A helical minibinder against a bacterial dUTPase

The target was a bacterial deoxyuridine 5'-triphosphate nucleotidohydrolase (dUTPase), an enzyme that hydrolyzes dUTP and so helps keep uracil out of DNA. Its binding site spanned several strands, their neighboring loops and a short helix. The binder had 65 residues, with an N-terminal loop followed by two helices.

Target sequence: MTLTVRIRRENDDIPLPEYATDQAAGMDLRASEDLVLEPGQIAGVGTGLHIELPAGYEAQIRPRSGLALKHGISVPNAPGTIDADYRGEIRVILVNLGREPFPIHAGDRIAQMVVAPVTRVSWQPSETLNETGRQSGGFGSTGTR

Starting binder sequence: GAESISSKEFREFMEDFLDELDKFKEEHPDLDSEETDREFEALMRKYRPRLNKLFEEYLEEQAQQ

Modelled complex:
Amino acid sequence: MTLTVRIRRENDDIPLPEYATDQAAGMDLRASEDLVLEPGQIAGVGTGLHIELPAGYEAQIRPRSGLALKHGISVPNAPGTIDADYRGEIRVILVNLGREPFPIHAGDRIAQMVVAPVTRVSWQPSETLNETGRQSGGFGSTGTR
Amino acid sequence: GAESISSKEFREFMEDFLDELDKFKEEHPDLDSEETDREFEALMRKYRPRLNKLFEEYLEEQAQQ
């Protein structure tokens, strides 16, 4: 099933994001500006895109693995969450952990965006919880059971 | 605009990460294979918490200026 999301482009030259393959979980985000990211620098890179997510959905900004491996470019706040009530420009925060300057040109793919439903919780307080097959020390504990 | 992160801790992180990345590339000459992608994601998961912490500290410093 396909979710319809309203999208505003700051100008008509900005292409709509696309999924790279039919099975891709995320779509490519492209830079809307030029800059050179020097080693050790951080920047918020504009995309020129604004979206209106339906209630109950979020978007996450994820790094492109090729940029990290080949160029040392990472998304330091990954996953970057876009809440359903955000209307600002989608900006991708990048850091250059590599040794070489990394030029970014408008139109370059700089990140991926995934849209997903968000489960909201309604708490039911309880004095007890049902037992499971996991022990309470399951996070690396070496319990006797 | 781009800004430099200049803390000693960040420089040490970059040095540690680059040393590990150099070793990784020597051990994986085919950078496009699925095995390389999988192992690289494990490497990034190892370093991500430290990077996230340094980024949060950077943001706190920027908010004080």

All structures and binding effects described here were computed, and none was tested by experiment.

At the start, the binder's N-terminal loop formed backbone hydrogen bonds with target Gly40 and Ile42. Its first helix covered target Leu97, both helices met target Leu69, and the second extended across target Pro76 to Ile42. Binder Asp22 and Asp32 formed salt bridges with target Arg99 and Lys70, respectively. Each design was made from, and compared with, the best design so far.

The first design replaced Ala2 with Ile, Ile5 with Met, Asp16 with Lys and Asp19 with Glu, and was predicted to diminish binding greatly. Ala2 had rested on target Gln41 and Ile5 on target Ile42, while neither aspartate had a steady partner. The variant could not be placed reliably, leaving the cause unclear.

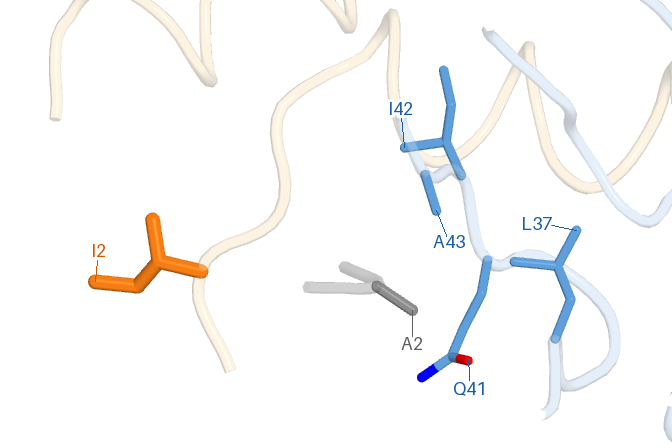
Ala2 to Ile near target Gln41 and Ile42, with the variant laid onto the earlier pose; in close-ups, old side chains are gray, new ones orange and target residues blue. These views use one predicted model apiece and draw its polar contacts as dashes; the text goes by what most predictions agree on, which may be fewer bonds.

Phe17 to Ile, Leu31 to Ala, Leu51 to Pro and Tyr58 to Phe were together strongly disfavored by the calculation. The original side chains had covered target Leu97, Leu69, Pro76 and Ile42, and no dependable binding mode remained. Proline lacks the amide hydrogen needed within a helix and may have distorted the second one.

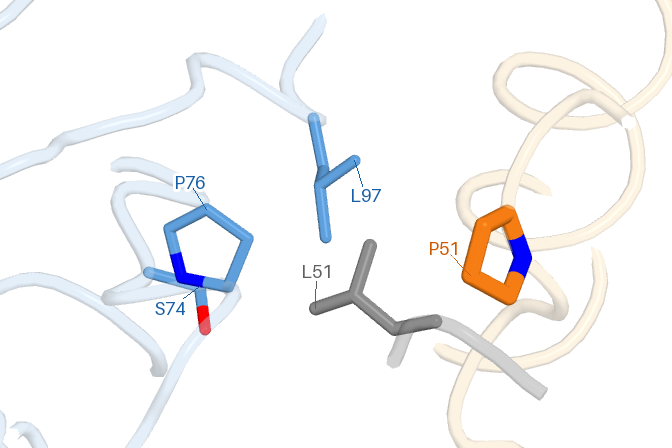
Leu51 to Pro near target Ser74, Pro76 and Leu97, with the variant laid onto the earlier pose.

A design with Glu3 to Lys, Phe10 to Lys and Phe13 to Ile was predicted to be very damaging. Both phenylalanines had lain against target Leu97, and Phe10 also against target Gly40 and Val95. The new arrangement was uncertain, but a charged lysine would plausibly suit this nonpolar patch poorly.

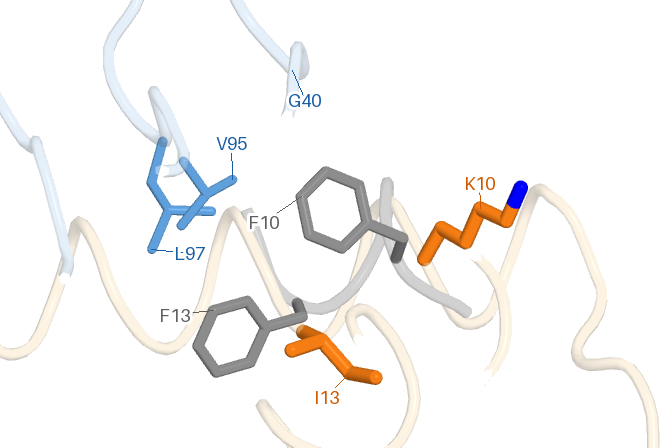
Phe10 to Lys and Phe13 to Ile near target Gly40, Val95 and Leu97.

Ser4 to Thr, Leu18 to Phe and Thr36 to Tyr were predicted to diminish binding sharply. Leu18 had leaned on target Arg99, while the other two only grazed the site. The larger side chains may have been hard to accommodate, although no trustworthy complex emerged to show this.

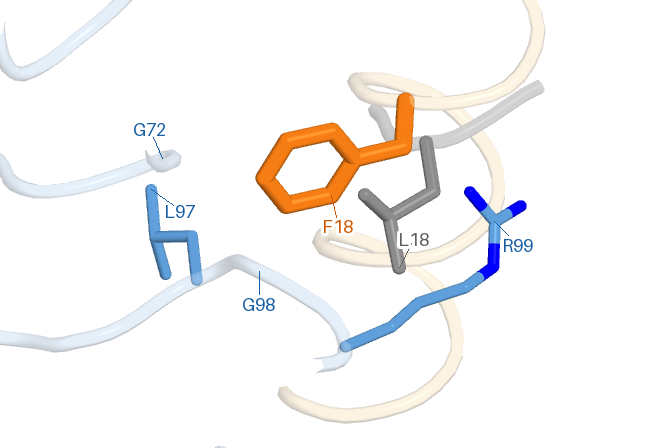
Leu18 to Phe near target Leu97, Gly98 and Arg99, with the variant laid onto the earlier pose.

Combining Gly1 to Val, Ala2 to Gln, Glu3 to Asp and Phe40 to Arg was also heavily disfavored. The modeling found no convincing placement. Besides altering the loop beside target Gln41 and Ile42, this design put a charge where binder Phe40 had covered target Ala68 and Leu69, a likely liability.

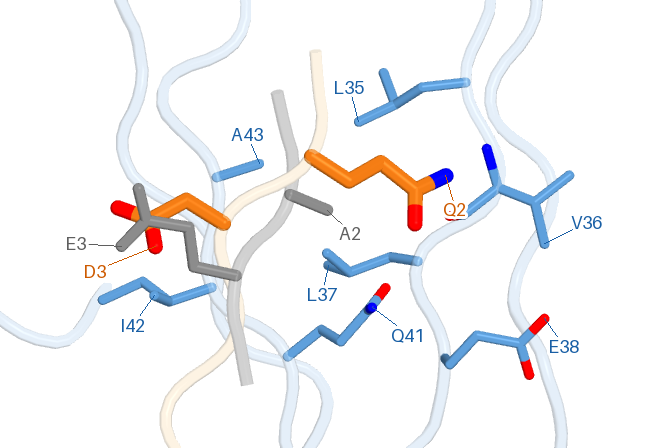
Ala2 to Gln and Glu3 to Asp near target Gln41, Ile42 and Ala43, with the variant laid onto the earlier pose.

Ala2 to Ile, Glu3 to Leu, Phe24 to Leu and Ala42 to Lys were predicted to be highly damaging as a set. Ile2 reached target Leu35 as well as Gln41, Leu3 kept the backbone bond to target Ile42, and binder Lys42 had no steady partner. However, Leu24 only brushed target Leu69, binder Leu31 lost that residue, and binder Phe10 lost target Val95. Thinner coverage of these nonpolar residues may have contributed.

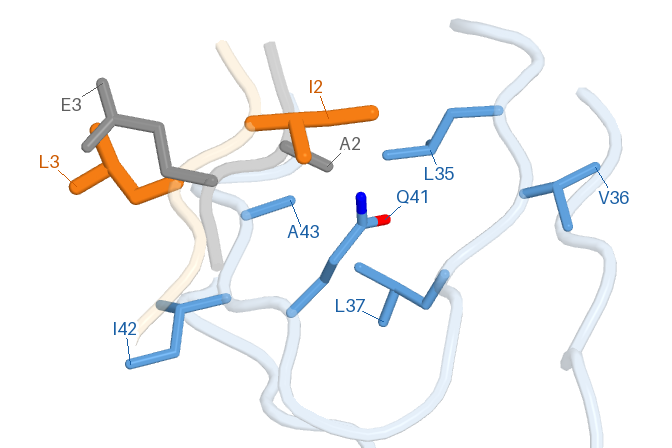
Ala2 to Ile and Glu3 to Leu near target Leu35, Gln41 and Ile42.

Phe17 to Tyr, Leu18 to Met and Phe24 to Leu were predicted to be tolerated, with essentially no change in binding. Tyr17 stayed on target Leu97, and Met18 shifted from target Arg99 to Leu97 and Gly98. Leu24 again made little contact with target Leu69, and binder Lys25 lost its hydrogen bond there. Gains elsewhere may have compensated, including a salt bridge from binder Asp19 to target Arg99 and a hydrogen bond from binder Arg48 to the backbone of target Val75. The starting sequence remained the best design so far.

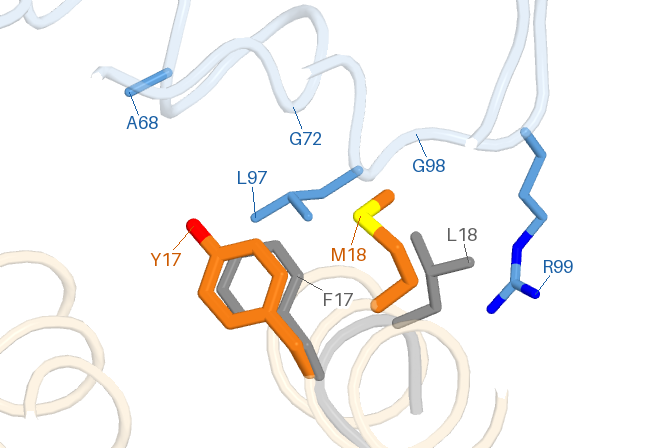
Leu18 to Met and Phe17 to Tyr near target Leu97, Gly98 and Arg99.

The calculation disfavored a design with Glu3 to Ala, Phe17 to Met, Leu18 to Arg and Leu21 to Ile. Ala3 kept its backbone bond and position 21 remained a marginal contact, but Met17 lost hold of target Leu97. Arg18 bonded to the backbone of target Leu97 and Gly98 while bringing a positive charge close to target Arg99. Repulsion and lost nonpolar contact may have outweighed the new bonds.

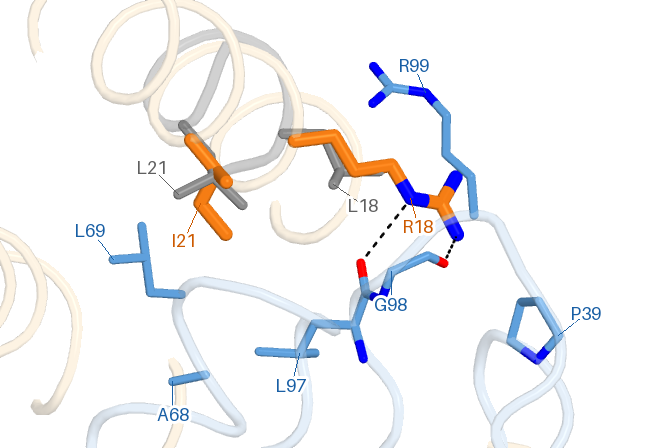
Leu18 to Arg and Leu21 to Ile near target Leu69, Leu97, Gly98 and Arg99.

Ala2 to Ile, Ser4 to Lys, Arg48 to Gln and Tyr58 to Phe were predicted to boost binding. Ile2 extended the loop's reach to target Leu35, Lys4 stayed peripheral, and Phe58 kept a ring against target Ile42. Whereas Arg48 had only skimmed target Ala78, Gln48 hydrogen-bonded to the backbone of target Val75. Binder Leu51 also gained target Val95, though Phe10 lost target Gly40. The added contacts offered a plausible explanation, but Ile2 and Phe58 had both appeared in disfavored designs, and no single replacement could be credited. All four were carried forward in the new best design so far.

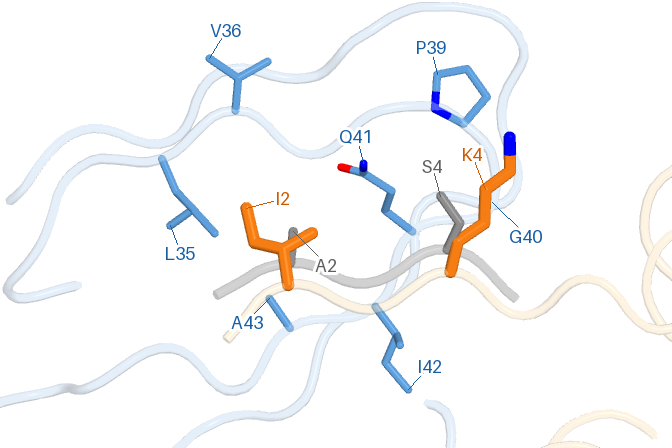
Ala2 to Ile and Ser4 to Lys near target Leu35, Pro39, Gly40 and Gln41.

On this background, Ile5 to Leu, Leu51 to Met and Phe58 to Leu were predicted to diminish binding substantially. Leu5 preserved the old contacts, but Met51 kept only target Pro76, exchanging Val95 and Leu97 for Ser74. Leu58 scarcely reached target Ile42, and binder Ile2 lost target Leu35. Hydrophobic character alone was apparently insufficient without the appropriate shape.

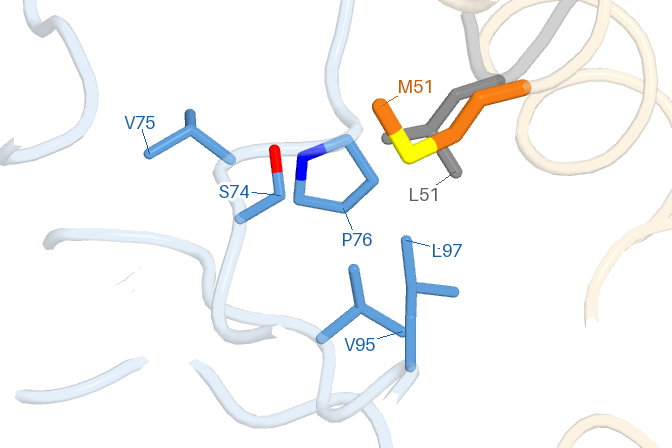
Leu51 to Met near target Ser74, Pro76, Val95 and Leu97.

Glu3 to Gln, Lys4 to Tyr, Leu18 to Ser and Leu51 to Gln were disfavored by the calculation. Gln3 retained the backbone bond, and Tyr4 settled against target Gln41. Ser18 traded contact with target Arg99 for a bond to the backbone of target Leu97. Gln51 bonded to target Ser74 but left Val95 and Leu97, and binder Phe10 also lost Leu97. The new polar contacts seemed not to repay the loss of nonpolar ones.

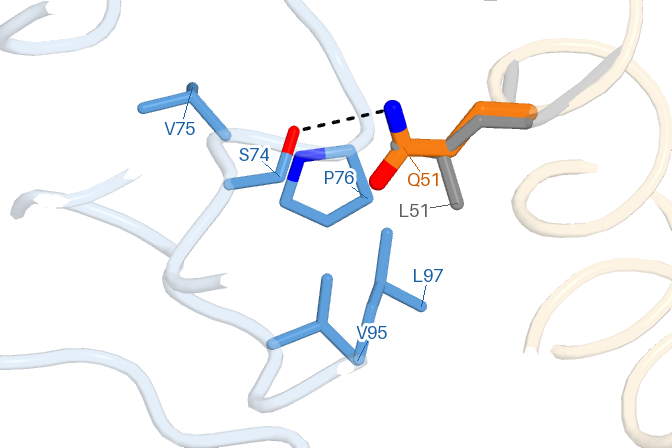
Leu51 to Gln near target Ser74, Pro76, Val95 and Leu97.

A design with Phe10 to Met, Phe17 to Leu and Phe40 to Tyr was predicted to be severely damaging. Met10 made only slight contact with target Leu97, whereas Leu17 stayed against it and Tyr40 still covered target Ser65, Ala68 and Leu69. Losing the ring at position 10 may have mattered, but the contacts did not fully explain so large an effect.

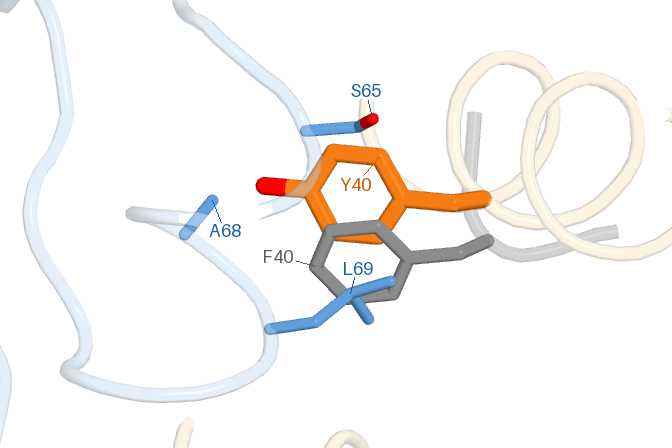
Phe40 to Tyr near target Ser65, Ala68 and Leu69.

Met14 to Phe, Asp22 to Phe and Phe55 to Ala were predicted to diminish binding drastically. The variant had no reliable placement. It added bulk beside target Gly40 and Leu97, removed the acid paired with target Arg99, and deleted a ring spanning target Ile42, Pro76, Asn77 and Ile93. Any of these could have been costly.

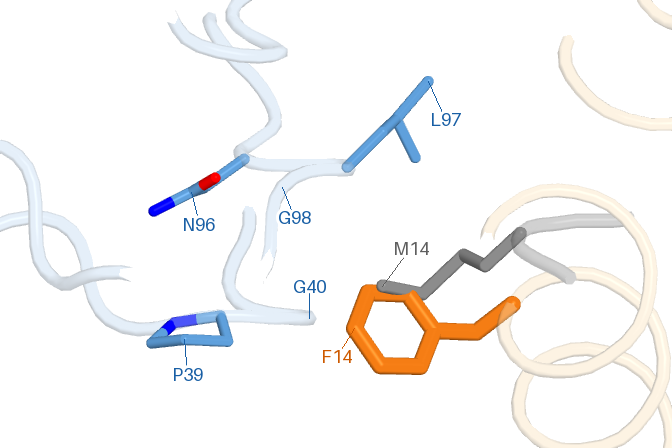
Met14 to Phe near target Gly40, Leu97 and Gly98.

Glu3 to Leu, Ile5 to Met and Asp37 to Thr were predicted to be advantageous. Leu3 and Met5 preserved the backbone bonds to target Ile42 and Gly40, which require no particular side chain, and Met5 still lay against Ile42. Thr37, like the aspartate, only grazed target Ser65. The gains appeared elsewhere, as binder Glu41 bonded to target Ser65 and binder Phe10 regained target Gly40, suggesting a subtle adjustment of fit. Leu3 and Met5 had each occurred in a strongly disfavored design, so the accompanying replacements evidently mattered. With all three retained, this became the best design so far.

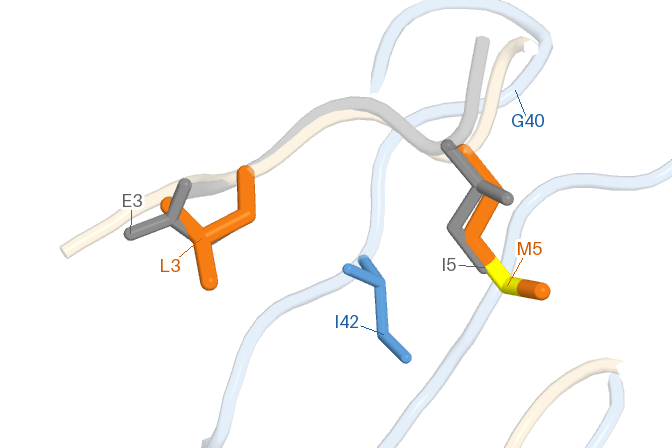
Glu3 to Leu and Ile5 to Met near target Gly40 and Ile42.

Gly1 to Ala, Phe10 to Ile and Lys25 to Ile were strongly disfavored by the calculation. Position 1 remained marginal, but Ile10 lost steady contact with target Gly40 and Leu97. Ile25 still touched target Leu69 but could not donate lysine's hydrogen bond to its backbone. Since an earlier design had lost that bond without a net penalty, position 10 was the likelier cause.

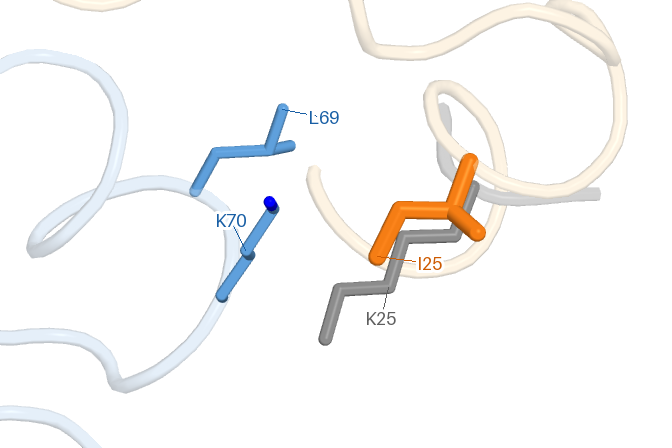
Lys25 to Ile near target Leu69 and Lys70.

Leu31 to Met, Leu51 to Ile and Phe55 to Lys were predicted to be very damaging. The original residues had met target Leu69, Leu97 and the surface between Ile42 and Pro76. No credible complex was obtained, but a charge in place of Phe55 would probably be difficult to bury there.

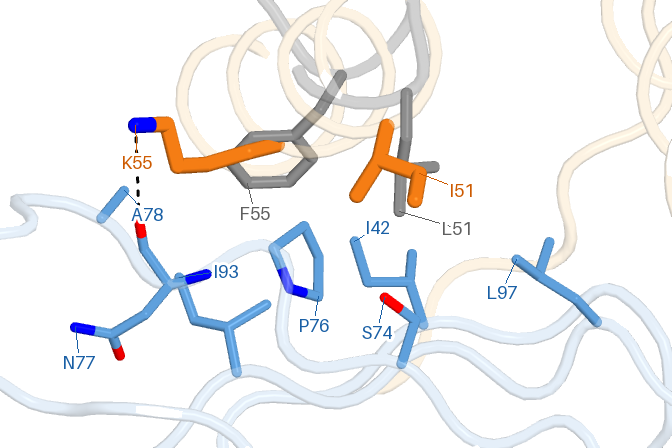
Phe55 to Lys and Leu51 to Ile near target Ile42, Pro76, Ile93 and Leu97.

Leu3 to Tyr, Leu31 to Trp, Phe40 to Leu and Leu51 to Trp were predicted to diminish binding greatly, and the binder's position was again unresolved. Tryptophans may have crowded the spaces that leucines had filled beside target Leu69, Pro76 and Leu97, while Leu40 offered less surface to target Ala68 and Leu69.

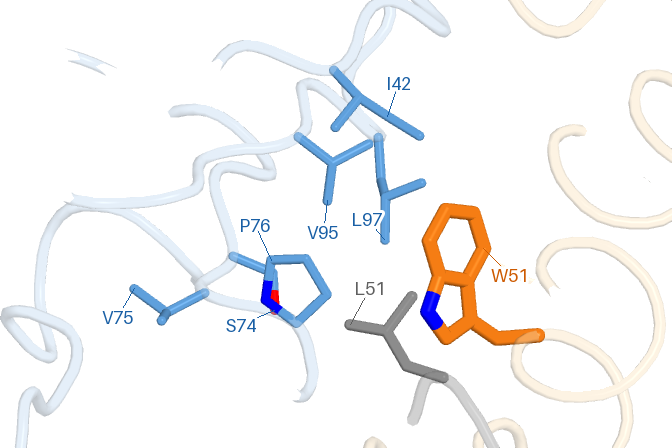
Leu51 to Trp near target Pro76, Val95 and Leu97.

The best design overall carried Ala2 to Ile, Glu3 to Leu, Ser4 to Lys, Ile5 to Met, Asp37 to Thr, Arg48 to Gln and Tyr58 to Phe. It had a confidently modeled interface and was predicted to bind far better than the starting design.

Final binder sequence: GILKMSSKEFREFMEDFLDELDKFKEEHPDLDSEETTREFEALMRKYQPRLNKLFEEFLEEQAQQ

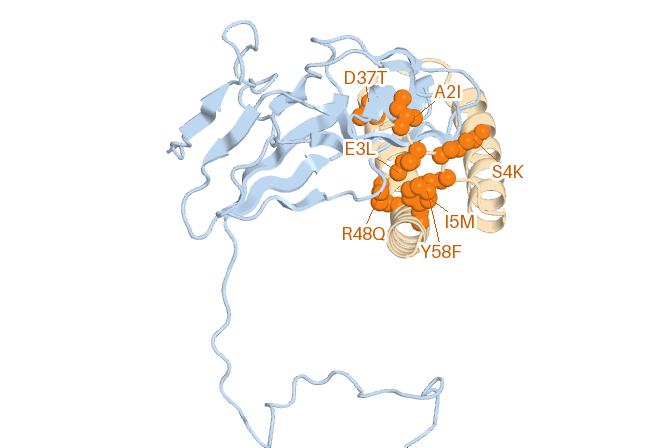
The whole final complex, with the target pale blue, the binder pale orange and the side chains that differ from the start shown as orange spheres.

The predictions favored a binder that kept three largely nonpolar areas covered. Target Leu97 was enclosed by binder Phe10, Phe13, Met14, Phe17 and Leu51. Target Ile42 and Pro76 were covered by Met5, Leu51, Phe55 and Phe58, and target Ala68 and Leu69 by Phe40, with Leu21, Phe24 and Leu31 also meeting Leu69. Every design that replaced Phe10, Phe40, Leu51 or Phe55 was disfavored, although none tested one alone.

Around this core, the favored designs kept backbone bonds from positions 3 and 5 to target Ile42 and Gly40, with room for side-chain variation, and extended Ile2 toward target Leu35. The best also placed acids opposite target Arg99 and Lys70, Glu41 beside target Ser65, and the amides of Gln48 and Asn52 against the backbone of target Val75 and Ala78. The calculations argued against charges or marked size changes in the core, proline within a helix, a positive residue beside target Arg99, and giving up nonpolar coverage to gain a hydrogen bond.